A histidine, set on a helix among a serine and several hydrophobic side chains, is the most distinctive residue of the site considered here. The target is an anti-sigma factor antagonist from Actinoplanes, or possibly one domain of it, and the binder is a nanobody.

Target: MRITTRHDDDATRLVLAGDLDMATTAVLDDSVTAVLTTTRPRRLVIDAEGLAFCDSSGIHALMRARDRAQRQGTSFVVANPVGIARRTLEITGLLDVLTTATPPAES

Starting nanobody: EVQLVESGGGVVQPGGSLRLSCVASRIISSGSVFAWYRQTPGNQRDWLATIFAGGTKYYADSVKGRFTVSRDNAKNTVYLQMNSLRPEDTALYYCRDNDELYWGQGTLVTVSS

Predicted complex (target, then binder):
Amino acid sequence: MRITTRHDDDATRLVLAGDLDMATTAVLDDSVTAVLTTTRPRRLVIDAEGLAFCDSSGIHALMRARDRAQRQGTSFVVANPVGIARRTLEITGLLDVLTTATPPAES
Amino acid sequence: EVQLVESGGGVVQPGGSLRLSCVASRIISSGSVFAWYRQTPGNQRDWLATIFAGGTKYYADSVKGRFTVSRDNAKNTVYLQMNSLRPEDTALYYCRDNDELYWGQGTLVTVSS
Repeated sequence: MRITTRHDDDATRLVLAGDLDMATTAVLDDSVTAVLTTTRPRRLVIDAEGLAFCDSSGIHALMRARDRAQRQGTSFVVANPVGIARRTLEITGLLDVLTTATPPAES
Repeated sequence: EVQLVESGGGVVQPGGSLRLSCVASRIISSGSVFAWYRQTPGNQRDWLATIFAGGTKYYADSVKGRFTVSRDNAKNTVYLQMNSLRPEDTALYYCRDNDELYWGQGTLVTVSS
């Protein structure tokens, strides 16, 4: 699992490459922690185009990231899930939840 | 083969309660993720709730506050407690884990006076 961080005016994009599973969820968790504690953007985008595989541990890590962003008032979305990873999100019922941008806390 | 068998459906009046069960045919892993769905004739299956191995839960807005998902890993069972039932909750209810390729037969819930 590799994560490339890209910054925009009010958004931070974490570009995922590889597998998100029990062995690699810490890489995502640590990156999200750094973004939310240091950068504090208005929007956090998880770019999943390069996400080749995602299991139940990976889905949970994405939902943790969403929950953490929401508590801080940061908008959260997963963008561009494809292939097997997209299918896994669909099967658990969480594809629409993760791919719909959350509103910032307090409008 | 892995199969999930739904049960606990029945006929209930509006405002009533039912508890659905979903029993796995083999030991479910502590890492498995389970979801509940429902379907009315001629429509796609609607997602209702998802529960993670650690007990974290997520709900569709249409059932939030009325339905509760839970799991008992020792019994290979996932539950859906349905309260304050409405006629629009009438449907065939299904459970699924993140590895399941096929839908079971489901359990029918009918809410009518």

All structures are predicted, and each effect comes from comparing computed interface scores rather than from measurement. Numbering is sequential along each chain, not by an antibody scheme. Each round makes substitutions in the template, the best nanobody so far, which is initially the starting sequence.

Round 1 tests F52I/A53T in CDR2. F52 rests against target I59, H60 and L94, while A53 has no stable contact. The result is a large predicted loss, and the template stays. The variant cannot be placed reliably, so neither substitution can be singled out.

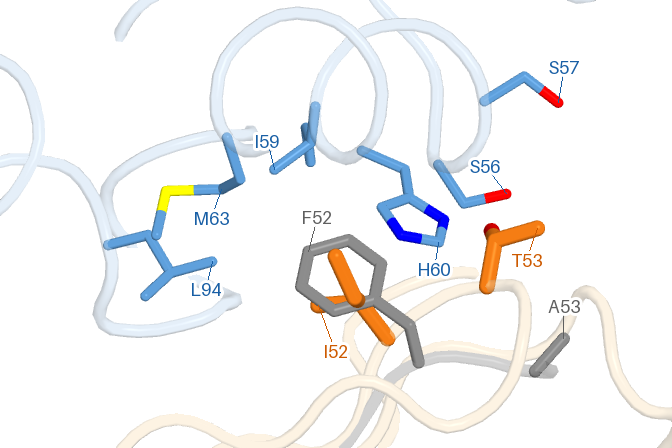
F52I/A53T overlaid on the template's pose, with old side chains in gray, new ones in orange and target residues, including I59, H60 and L94, in blue. Throughout, dashed lines are the polar contacts of just the one model drawn; the text follows the consensus of the predictions, so the two can differ.

Round 2 combines S30D in CDR1 with A53T; neither original residue steadily touches the target. The modelled interface deteriorates sharply, and the pair is dropped. No dependable pose emerges. A53T is common to both losses, though it is not tested alone.

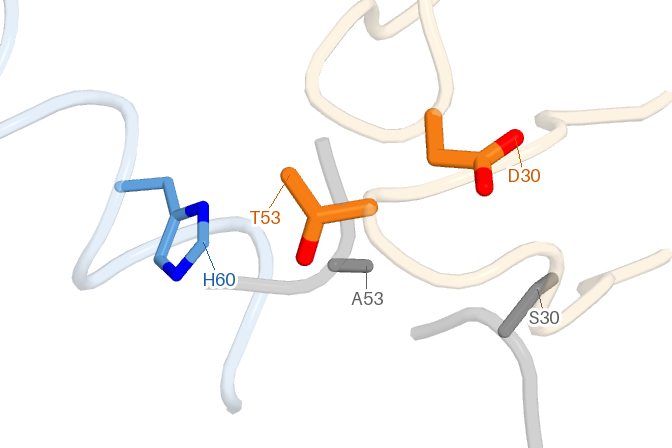
S30D/A53T, with target H60.

Round 3 makes S30D/V33I in CDR1, where S30 has no steady partner and V33 lies against target S56 and T92. The variant is far inferior by the score and is discarded. Its placement is too uncertain to reveal a cause.

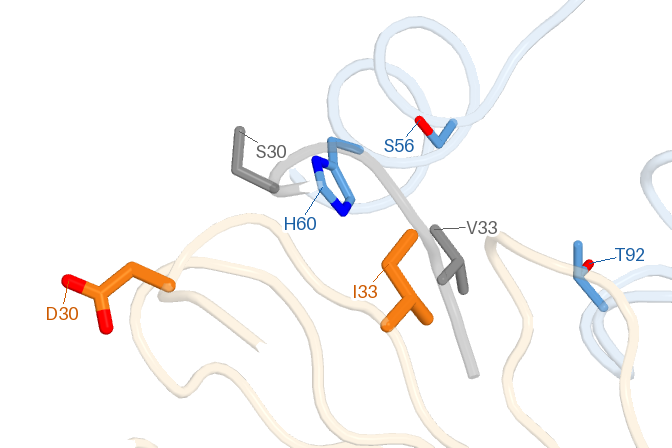
S30D/V33I, with target S56, H60 and T92.

Round 4 introduces F52I/N98I. F52 contacts target I59, H60 and L94, and N98 in CDR3 only grazes target S56, I91 and T92. The pair is predicted to strengthen binding and becomes the template. I52 meets target H60 and M63, and I98 settles against the three residues that asparagine grazed, plausibly because a nonpolar side chain suits their carbon-rich surface. The pose also shifts: binder G31 gains a backbone hydrogen bond to target H60 and binder W47 bonds to the target T92 backbone, while binder Y37 loses its bonds to the target E90 and G93 backbones.

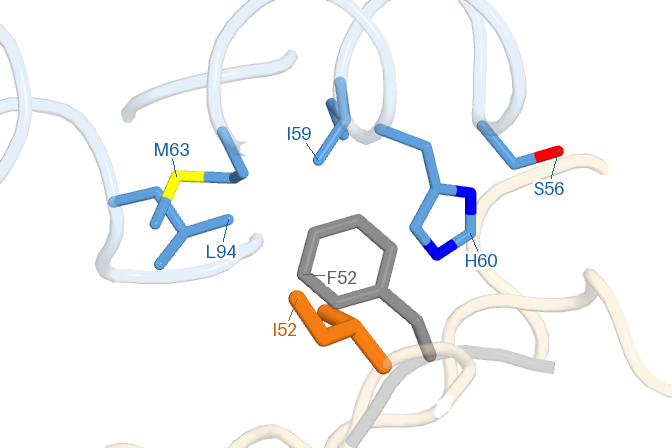
F52I, with target I59, H60, M63 and L94.

Round 5 applies T50A/I52G in CDR2. T50 hydrogen-bonds to the backbone of target T92, and I52 contacts target H60 and M63. A large predicted loss leaves the template unchanged. The pose is unresolved, but removing a hydroxyl and a hydrophobic side chain together probably costs both anchors.

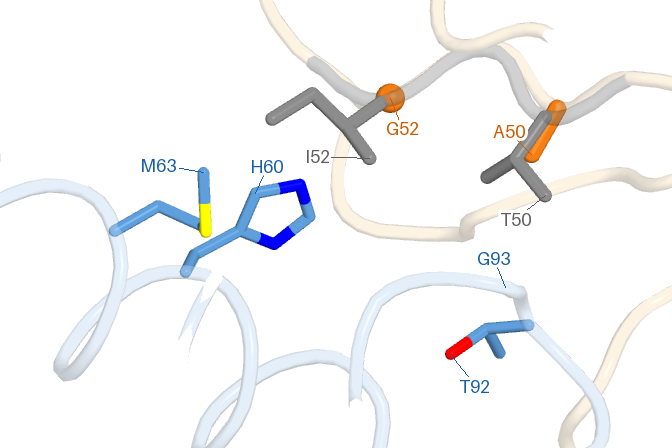
T50A/I52G overlaid on the template's pose, with target H60, M63 and T92.

Round 6 makes S30D/V33I on the current template, in which S30 has no stable contact and V33 touches only target S56. The modelled interaction gets stronger, and both substitutions are kept. D30 finds no steady partner, whereas I33 reaches target S56, I59 and H60. The pair that lost in round 3 thus gains here, perhaps because the shifted pose leaves room for an extra methyl group.

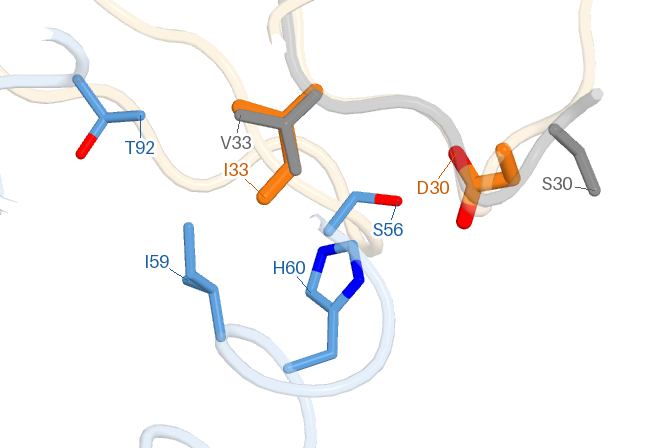
S30D/V33I, with target S56, I59 and H60.

Round 7 tests G31Y/R96M. The backbone of G31 in CDR1 bonds to target H60, and R96 in CDR3 brushes target I91. Binding is predicted to weaken greatly, so neither is retained. No reliable pose is found; tyrosine may crowd the close backbone approach, although the arginine's removal could also matter.

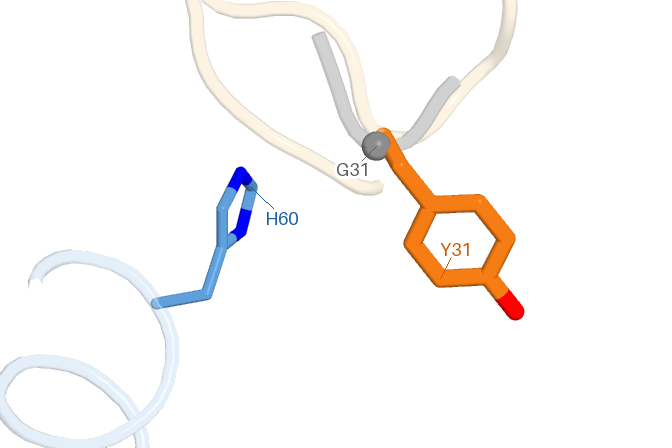
G31Y, with target H60.

Round 8 pairs G31Q with D99H. G31 supplies the backbone bond to target H60, while D99 in CDR3 lies against target S56 and hydrogen-bonds to its side chain and backbone. The modelled interface deteriorates severely, and the template stands. The variant has no trustworthy placement, but histidine is unlikely to reproduce both bonds of a compact carboxylate.

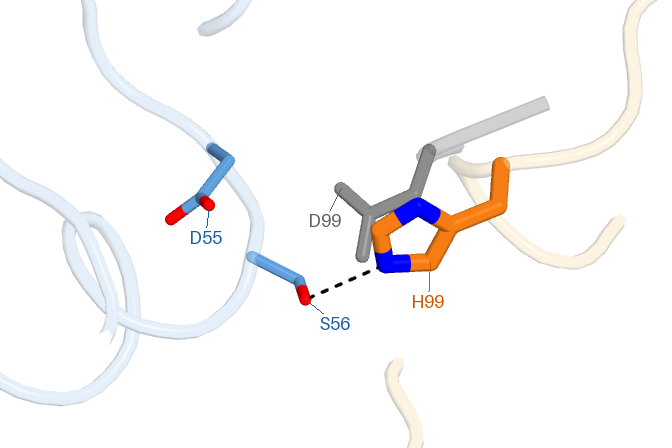
D99H, with target D55 and S56.

Round 9 examines I52R/Y58H in CDR2. I52 touches target H60 and M63, and Y58 covers target M63, L94 and V97. This variant scores as far inferior and is set aside. Its pose is uncertain, though more polar side chains would be expected to suit this hydrophobic patch poorly.

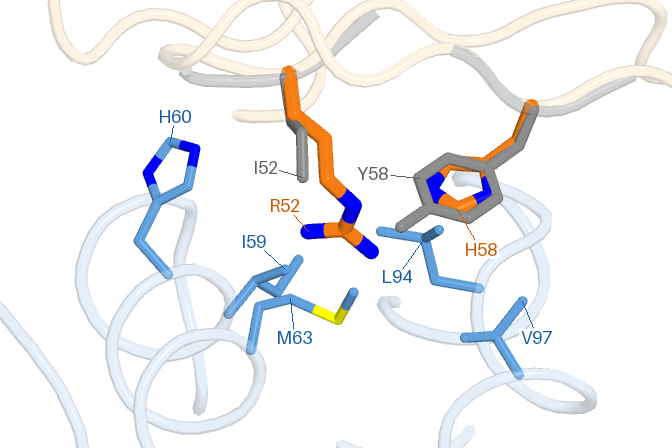
I52R/Y58H overlaid on the template's pose, with target H60, M63, L94 and V97.

Round 10 makes I52T/R96I, replacing one residue that rests on target H60 and M63 and another that skims target I91. The predicted loss is large, and the pair is rejected. The binder cannot be positioned with confidence. Threonine offers less nonpolar surface than isoleucine, but its effect is inseparable from that of R96I.

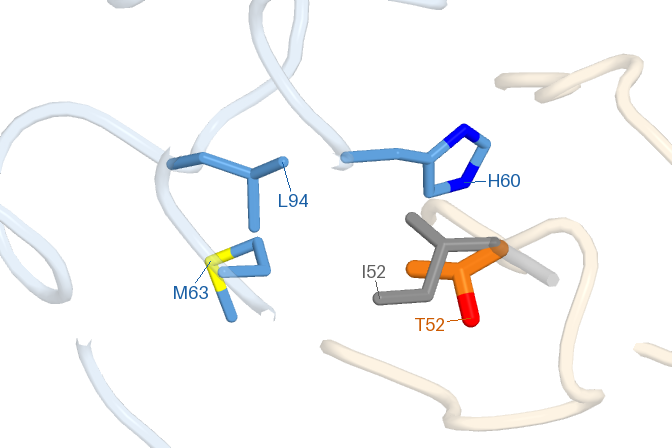
I52T overlaid on the template's pose, with target H60, M63 and L94.

Round 11 introduces A53S/L101K. A53 now touches target H60 and bonds to it through the backbone; L101 in CDR3 has no stable contact. The score is essentially unchanged, and the template is retained. S53 preserves both interactions and K101 makes none, consistent with a bond that needs no particular side chain.

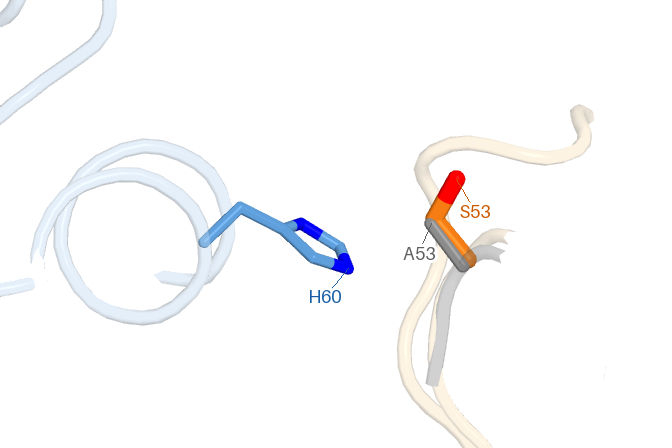
A53S, with target H60.

Round 12 tests I52V/A53S, where I52 contacts target H60 and M63 and A53 both touches and bonds to target H60. The modelled interaction gets weaker, so the pair is not kept. S53 again preserves its contacts, but V52 only grazes target H60 and L94. Since A53S appears tolerated in round 11, the shorter reach of valine is the likely cause.

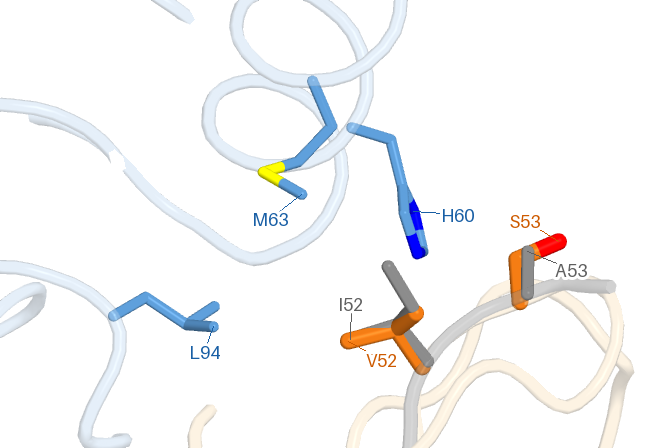
I52V/A53S, with target H60, M63 and L94.

Round 13 applies G31N/I98S. G31 bonds through its backbone to target H60, and I98 sits on target S56 and T92. The variant is far inferior by the score and goes no further. N31 keeps the backbone bond, touches target H60 and adds a bond to target S57. However, S98 scarcely reaches target S56, I91 and T92, and binder W47 loses its hold on target T92. Lost nonpolar packing may outweigh the added bonds, though G31N could contribute.

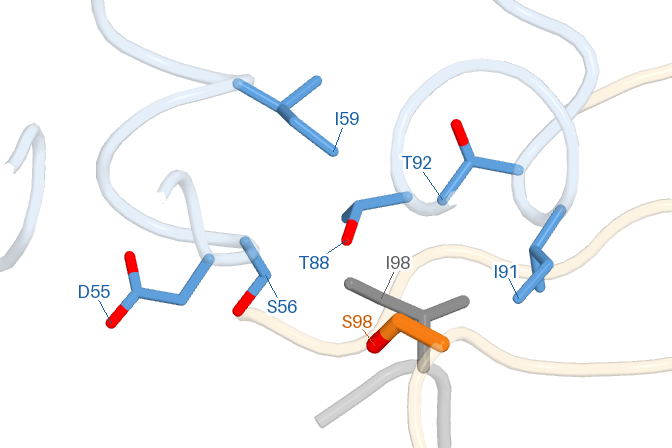
I98S, with target S56, I91 and T92.

Round 14 makes G54E/G55D, at two CDR2 glycines without steady target contact. The modelled interface improves, and this variant becomes the template. Neither new side chain engages the target; binder I52 gains contact with target L94, while binder A53 lets go of target H60. The loop may settle differently, but the contacts do not clearly explain the gain.

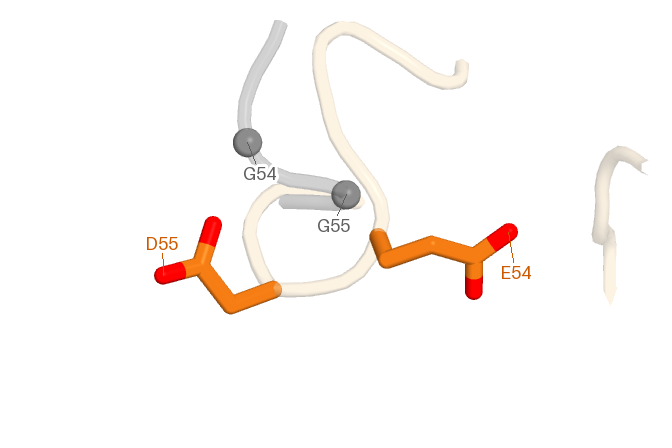
G54E/G55D, with the previous binder overlaid on the new pose.

Round 15 examines I33F/R96Q. I33 fits against target S56, I59 and H60, and R96 lightly touches target I91. Binding is predicted to weaken markedly, and the template stays. No credible pose results. Phenylalanine may be too bulky, but all three variants that replace R96 lose heavily, so the arginine may matter more than its slight contact suggests.

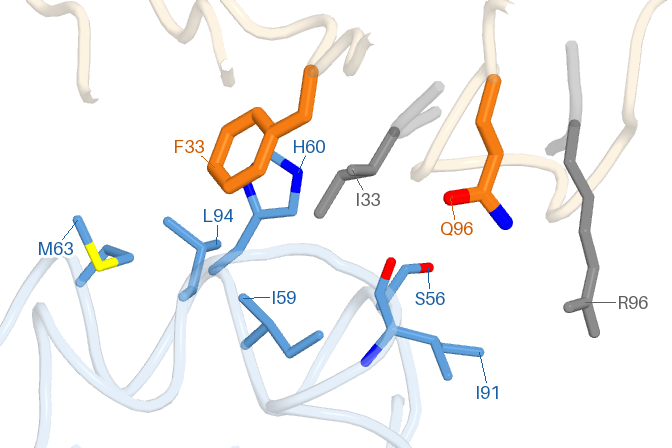
I33F/R96Q, with target S56, I59, H60 and I91.

Round 16 combines T56S in CDR2 with E100S in CDR3; neither original residue has a stable target partner. There is a predicted gain, and both are carried forward. The new serines also lack steady contacts, leaving the gain unexplained.

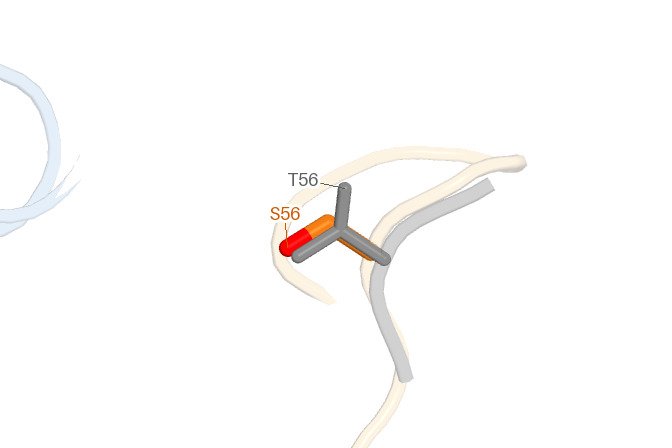
T56S in the binder, with no target residue near enough to be drawn.

Round 17 tests D30T/Y58H. D30 brushes target H60, and Y58 covers target M63, L94 and V97. The modelled interaction is about as strong as before, and the template is unchanged. T30 has no steady contact, while H58 keeps target L94 and V97 but loses M63. A smaller ring seems tolerable here, which points to I52R as the likelier problem in round 9.

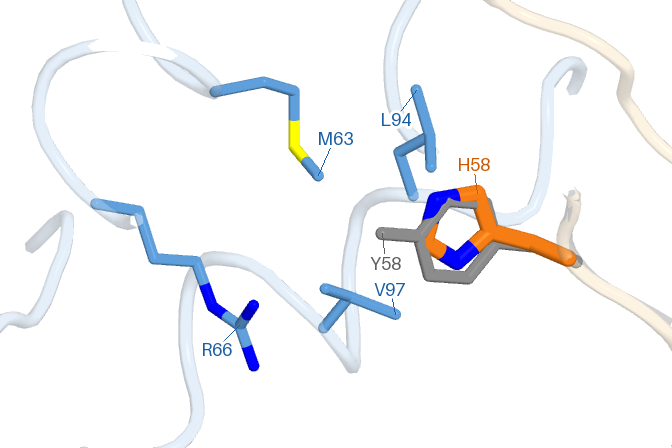
Y58H, with target M63, L94 and V97.

The best design is the one from round 16, carrying S30D/V33I/F52I/G54E/G55D/T56S/N98I/E100S. It is far superior to the start by the score, and its interface is predicted with confidence.

Final nanobody: EVQLVESGGGVVQPGGSLRLSCVASRIISDGSIFAWYRQTPGNQRDWLATIIAEDSKYYADSVKGRFTVSRDNAKNTVYLQMNSLRPEDTALYYCRDIDSLYWGQGTLVTVSS

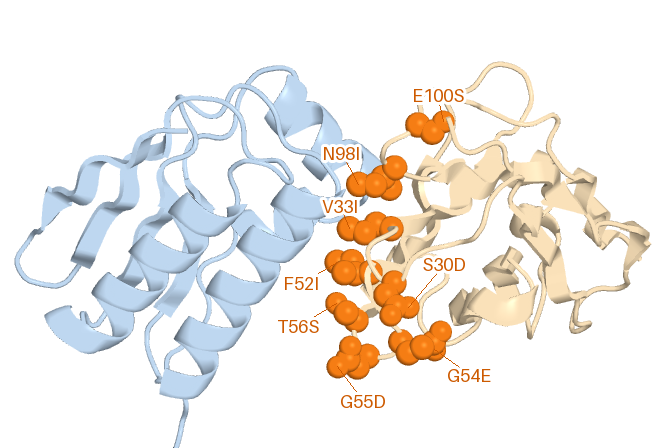
The final complex, with the target in pale blue, the binder in pale orange and side chains that differ from the start as orange spheres.

Against this target, the predictions favor medium-sized hydrophobic side chains at three binder positions: I33 on target S56, I59 and H60, I52 on target M63 and L94, and I98 on target S56 and T92. An aromatic ring at binder position 58 covers target L94 and V97. Hydrogen bonds surround this packing. Binder Y37, W47 and T50 engage the backbone of target I91 and T92, the backbone of binder G31 meets target H60, and binder D99 holds target S56 despite the like charge of target D55 nearby.

The predictions disfavor smaller or polar residues at binder position 52, serine at 98, phenylalanine at 33, threonine at 53, and replacement of G31, T50, R96 or D99. Because every substitution is made as part of a pair, these preferences are inferences, and they can depend on the rest of the binder.